# Shaping a nanobody against an outer membrane protein

The surface this nanobody covers is mostly beta strand, a mix of hydrophobic and charged side chains on an outer membrane protein from Gammaproteobacteria. The binder's CDR3 loop runs alongside one strand, hydrogen bonding to its backbone.

Target sequence: MRQLATYAALLAFLAPLAQADNLKAEVGAYRWSYDISGSVRYKSGNSADDIDVNDDLGYNDDNLNSYYVTFEHPLPVLPNIRISRTNIDSSANGRLGKTVNYGNNTFVVNDNVSSEVKLDQTDVTMYYQLFDTVLNVDLGLNAKYIDSRSRITGAISGTETADISGWVPMLYAGFGADLPFTGLSISADGSFAGYQDSTFYDYTLKASYITPWYLGVDVGYRAIRLNLDDFDNSYADIEFDGPFAGAHLKF

Starting nanobody: QVQLQESGGGLVQAGGSLTLSCAVSGLIFSLNVVGWFRQAPGKEREFVAAIILYTGRTYYTDSVKGRFTISRDNAKNTVFLQMNSLKPEDTAVYYCAAARPFGLRPLRRPEDYDYWGQGTQVTVSS

All structures and changes in binding described here are computed predictions, not measurements. Numbering is sequential along each chain rather than by an antibody scheme. Each trial alters the template, the best design so far, and is compared with it.

## Trial 1

Q: Pro106, in the binder's CDR3, rests against the target's Asp232. What does P106L do?

A: It is predicted to improve binding and enters the template. Leucine packs against the target's Ile164, probably a better partner for a hydrocarbon side chain than an aspartate is.

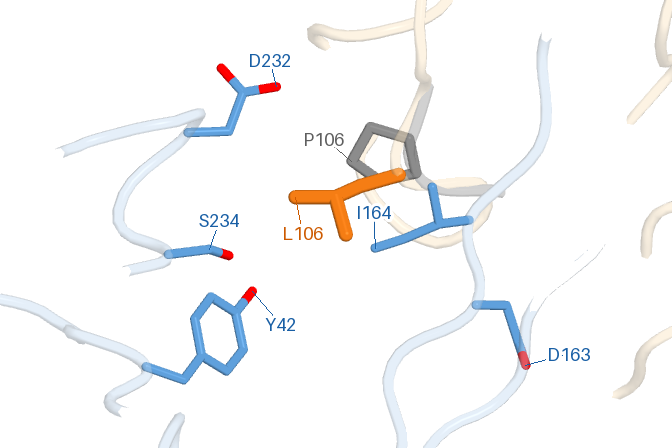
P106L near target Ile164 and Asp232, with the old side chain gray, the new one orange and target residues blue, as in all close-ups. Only one of the repeated predictions is pictured each time, with dashes for its possible hydrogen bonds; some don't hold up in repeat predictions, and the text doesn't count them.

## Trial 2

Q: The binder's Gly103 makes a backbone hydrogen bond with target Trp167. How does G103Q fare?

A: Predicted affinity falls, so glycine stays. Glutamine only grazes the target and the backbone bond disappears, as do the contacts of binder Tyr54 with Trp167 and binder Phe102 with target Pro169. Disturbed strand pairing is a likely cause.

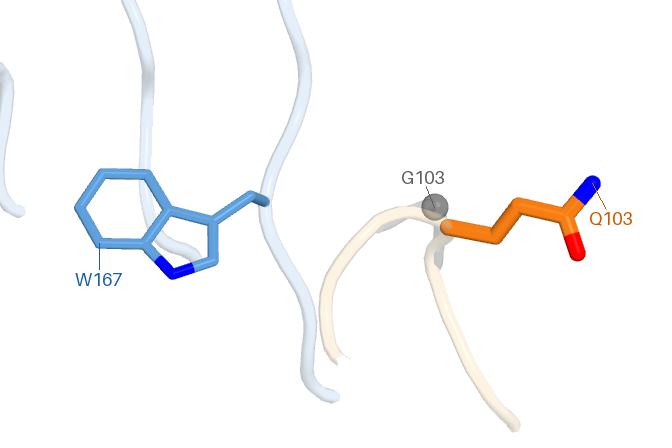
G103Q beside target Trp167.

## Trial 3

Q: Binder Arg108 forms a salt bridge with target Asp163 and touches Thr161, but lies near the target's positive Arg149 and Arg151. What follows from R108T?

A: The predicted effect is negative, and the template stands. Threonine makes no lasting contact. The salt bridge apparently matters more than relief from nearby like charges.

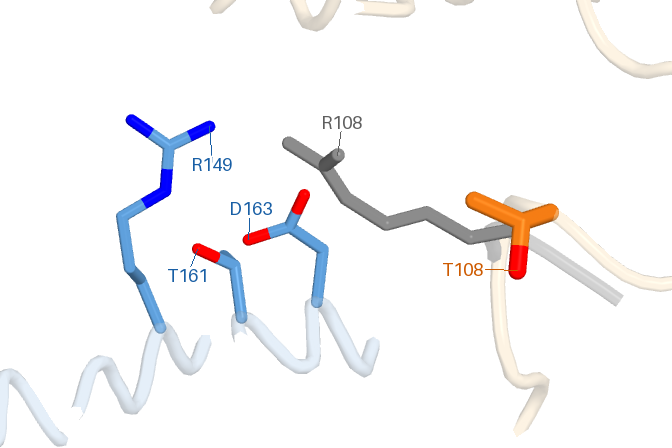
R108T with target Arg149, Thr161 and Asp163.

## Trial 4

Q: In the binder, Leu106 touches target Ile164, Arg108 pairs with Asp163, and Asp112 sits near the like-charged Asp232. What happens with L106H, R108N and D112R together?

A: The variant ranks far worse and is dropped. No reliable binding pose emerges, so contacts cannot explain the result, and no single change can be blamed.

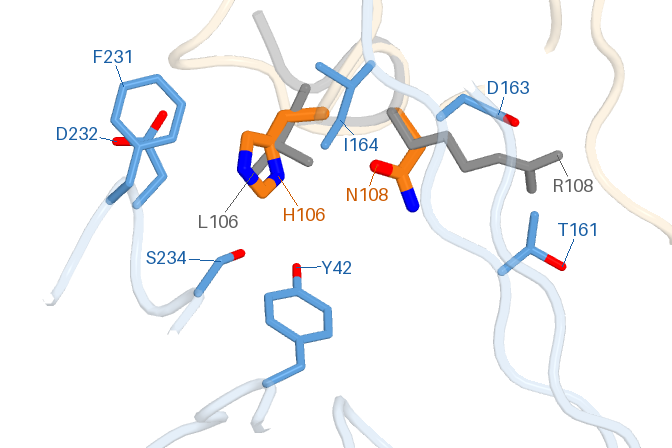
R108N and L106H, laid onto the template's pose, near target Asp163, Ile164 and Asp232.

## Trial 5

Q: Binder Arg108 lies against target Thr161 as well as pairing with Asp163. How does the hydrophobic change R108L do?

A: It is predicted to impair binding severely, so arginine remains. Leucine merely brushes target Thr161 and Ala162, and binder Leu106 slips off Ile164. As with threonine, losing the charge pair probably loosens this stretch.

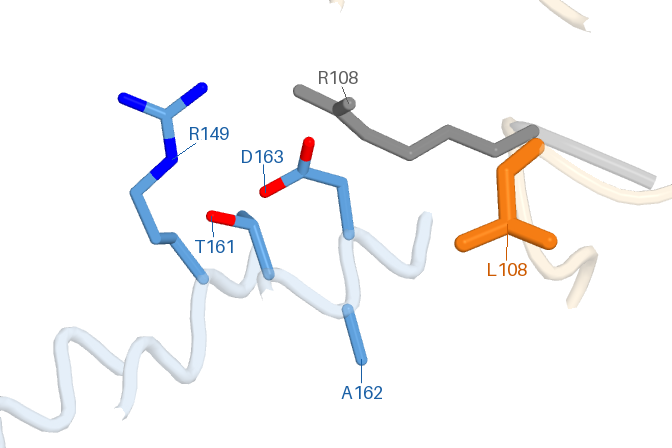
R108L with target Arg149, Thr161, Ala162 and Asp163.

## Trial 6

Q: Binder Leu107 bonds to the backbone of target Asp163 and packs against that residue and Ser165. What is the effect of L107K?

A: It is predicted to be harmful and is not kept. Yet lysine retains those contacts, adding a salt bridge to target Asp147 and hydrogen bonds to Ser165 and the Ile164 backbone. These gains do not explain the outcome; perhaps stripping water from the charge costs more than they return.

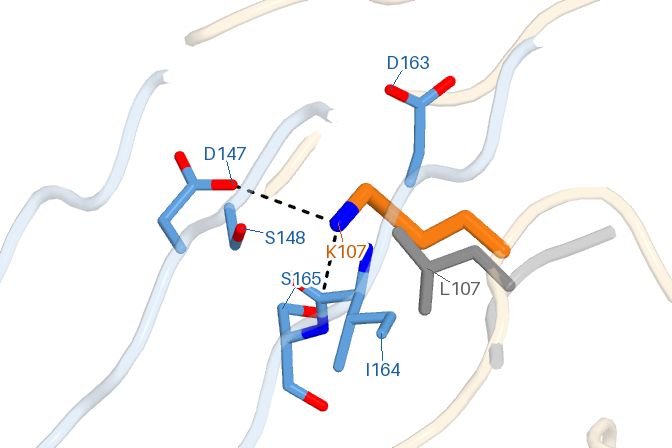
L107K with target Asp147, Asp163, Ile164 and Ser165.

## Trial 7

Q: Binder Phe102 touches target Pro169, and Asp112 is near Asp232. Binder Leu104 nestles among target Ile146, Ile164, Gly166, Val168 and Phe231. What comes of combining F102W, L104V and D112V?

A: Predicted affinity drops, leaving the template unchanged. Trp102 reaches target Ala143 and Trp167 as well as Pro169, but Val104 holds only Ile164, and Val112 hardly meets Asp232. Valine may be too short for the hydrophobic patch, though this trial cannot separate the changes.

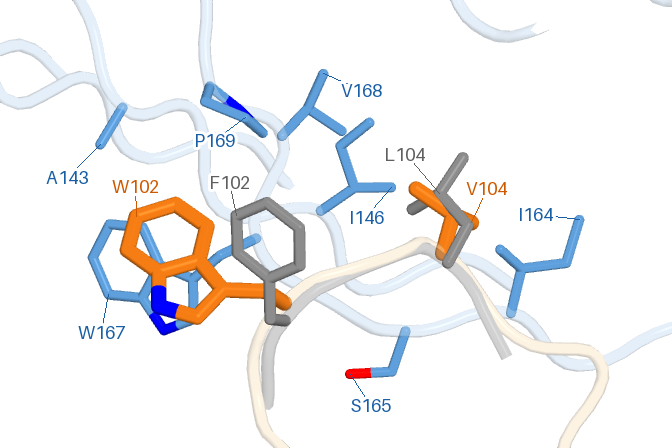
L104V and F102W with target Ala143, Ile146, Ile164, Trp167, Val168 and Pro169.

## Trial 8

Q: Binder Phe102 packs against target Pro169. What does F102W do alone?

A: The predicted effect is positive, and this becomes the template. The larger ring spans target Ala143, Trp167 and Pro169, probably burying more nonpolar surface. The previous loss therefore points to L104V, D112V or both.

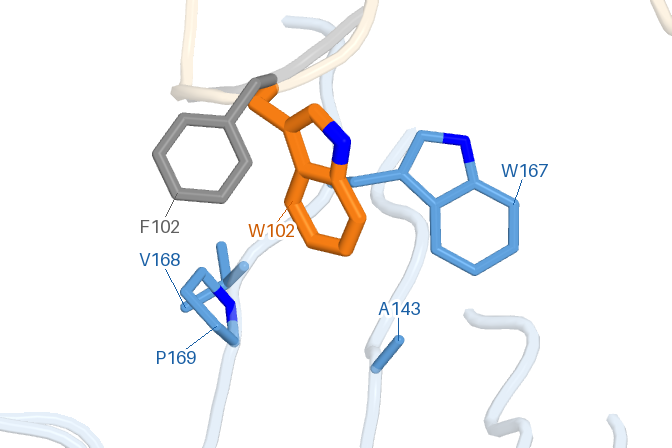
F102W with target Ala143, Trp167, Val168 and Pro169.

## Trial 9

Q: Binder Trp102 now covers target Ala143, Trp167 and Pro169. How does another aromatic ring fare, in W102H?

A: Predicted affinity falls sharply, so tryptophan stays. Histidine makes only glancing contact with Trp167. It seems too small and polar for this surface.

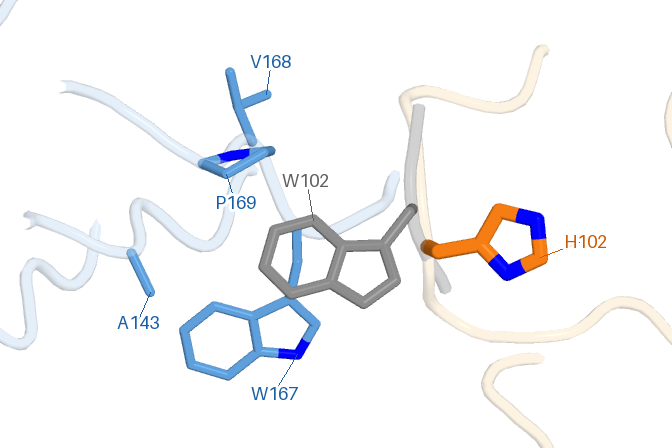
W102H with target Ala143, Trp167, Val168 and Pro169.

## Trial 10

Q: Binder Gly103 bonds to target Trp167, Leu106 touches Ile164 and Asp232, and Arg108 pairs with Asp163. What results from G103V, L106I and R108F?

A: The combination ranks much worse and is discarded. Its pose is too uncertain for contacts to be read. Removing the charge at 108 may contribute, but that change is not isolated here.

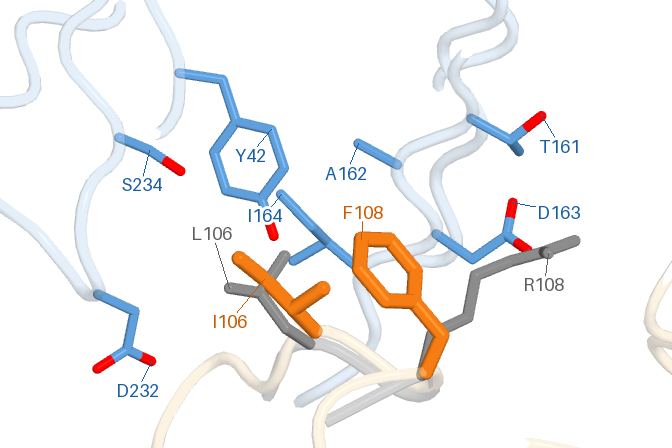
R108F and L106I near target Thr161, Asp163, Ile164 and Asp232.

## Trial 11

Q: Binder Leu107 lies over target Asp163 and Ser165, bonded to the former's backbone. What does L107Y bring?

A: It is predicted to be very harmful, and leucine is retained. Tyrosine packs against target Asp163, Ile164 and Ser165, but the backbone bond is gone, as is a salt bridge between binder framework Asp62 and target Arg151. The bulky ring may pry the paired backbones apart.

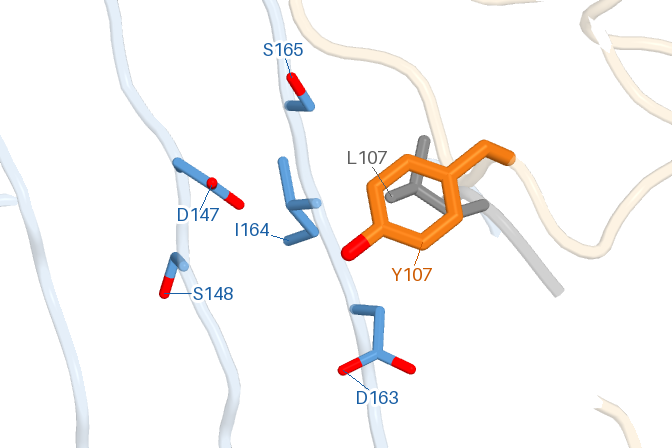
L107Y with target Asp147, Asp163, Ile164 and Ser165.

## Trial 12

Q: Ile52, in the binder's CDR2, skims target Tyr145, Asp147 and Ser165. Binder Pro101 and Leu107 make backbone bonds to target Trp167 and Asp163, respectively. How do I52L, P101A and L107I perform together?

A: They are predicted to be helpful, and all three join the template. Leu52 settles against Asp147 and Ser165, Ala101 and Ile107 preserve the backbone bonds, and binder Trp102 gains target Val168. Closer packing may outweigh the loss of binder Asp62's salt bridge to Arg151, but no one change can be credited.

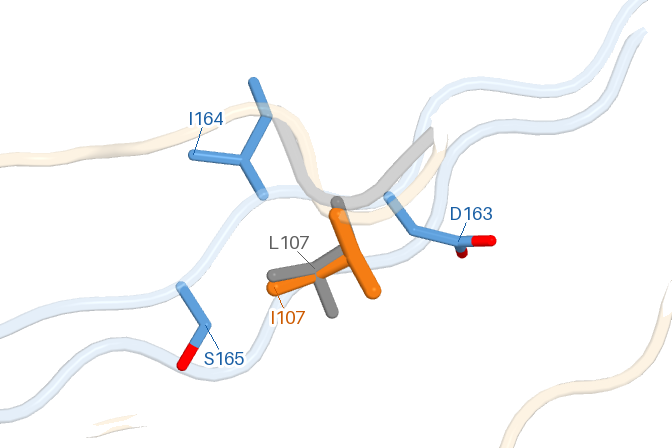
L107I with target Asp163, Ile164 and Ser165.

## Trial 13

Q: Binder Gly103 still bonds to the backbone of target Trp167. What happens with G103F?

A: The change is predicted to be harmless but no improvement, so glycine stays. Phenylalanine keeps the bond and touches target Pro169, while binder Trp102 loses Val168. Since a large ring fits, glutamine's problem was probably the lost bond rather than size.

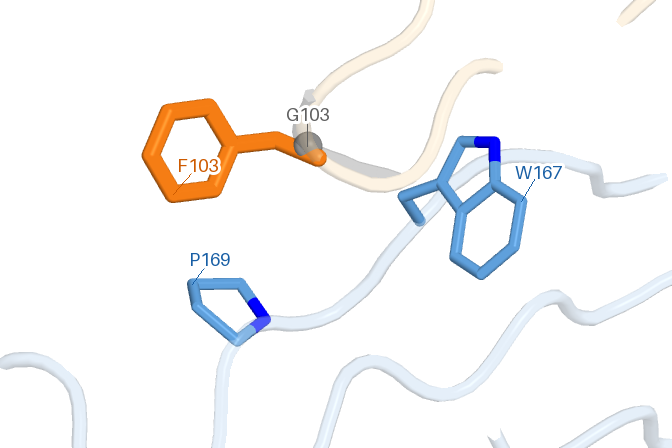
G103F with target Trp167 and Pro169.

## Trial 14

Q: Binder Arg108 pairs with target Asp163, close to Arg149. What does R108K do?

A: Predicted affinity is about the same, and the template keeps arginine. Lysine maintains the salt bridge, suggesting that positive charge matters more here than the exact side chain.

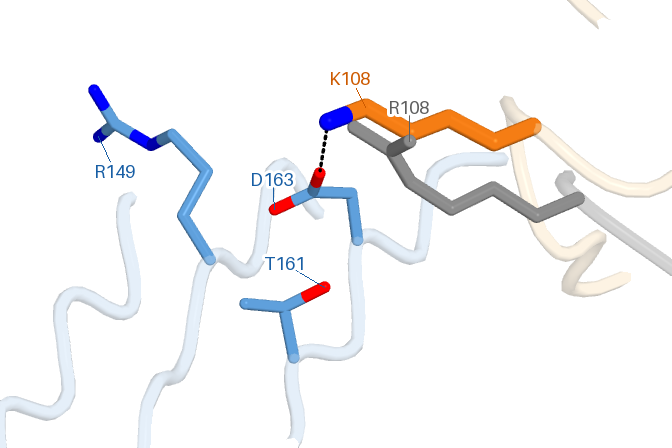
R108K with target Arg149, Thr161 and Asp163.

## The final design

The best design comes from trial 12 and carries I52L, P101A, F102W, P106L and L107I. It ranks far better than the start in predicted binding, and its interface is modelled with confidence.

Final nanobody: QVQLQESGGGLVQAGGSLTLSCAVSGLIFSLNVVGWFRQAPGKEREFVAAILLYTGRTYYTDSVKGRFTISRDNAKNTVFLQMNSLKPEDTAVYYCAAARAWGLRLIRRPEDYDYWGQGTQVTVSS

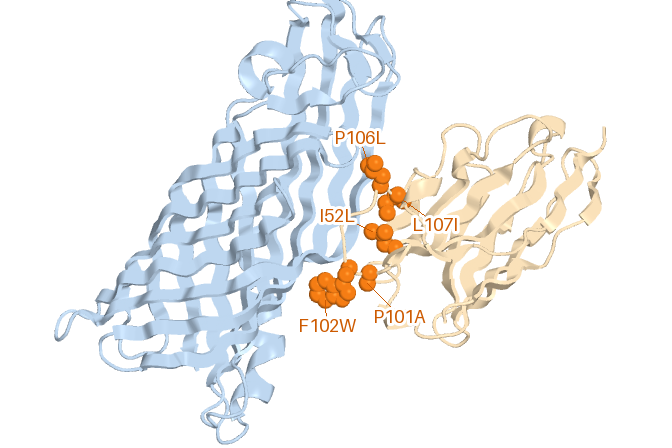
The final complex, with the target pale blue, the binder pale orange and side chains that differ from the start shown as orange spheres.

## What this target wants

The predictions favor a CDR3 that pairs with the target's strand, with binder positions 101, 103, 105 and 107 bonded to the backbones of Trp167, Ser165 and Asp163. Along that stretch, they favor tryptophan at 102 over target Ala143, Trp167 and Pro169, leucine at 106 against Ile164, and a medium aliphatic residue at 107. Position 108 needs a positive charge facing Asp163. Leucine at 104 fills the patch around target Ile146 and Phe231, though it is never varied alone.

Untested contacts complete the modelled interface: binder Asn32 and Tyr54 meet target Tyr145, Arg57 pairs with Asp120 and Asp147, and Arg109 pairs with Asp232.

The predictions disfavor histidine at 102, glutamine at 103, lysine or tyrosine at 107, and uncharged residues at 108. Extra polar contacts alone do not guarantee better predicted binding.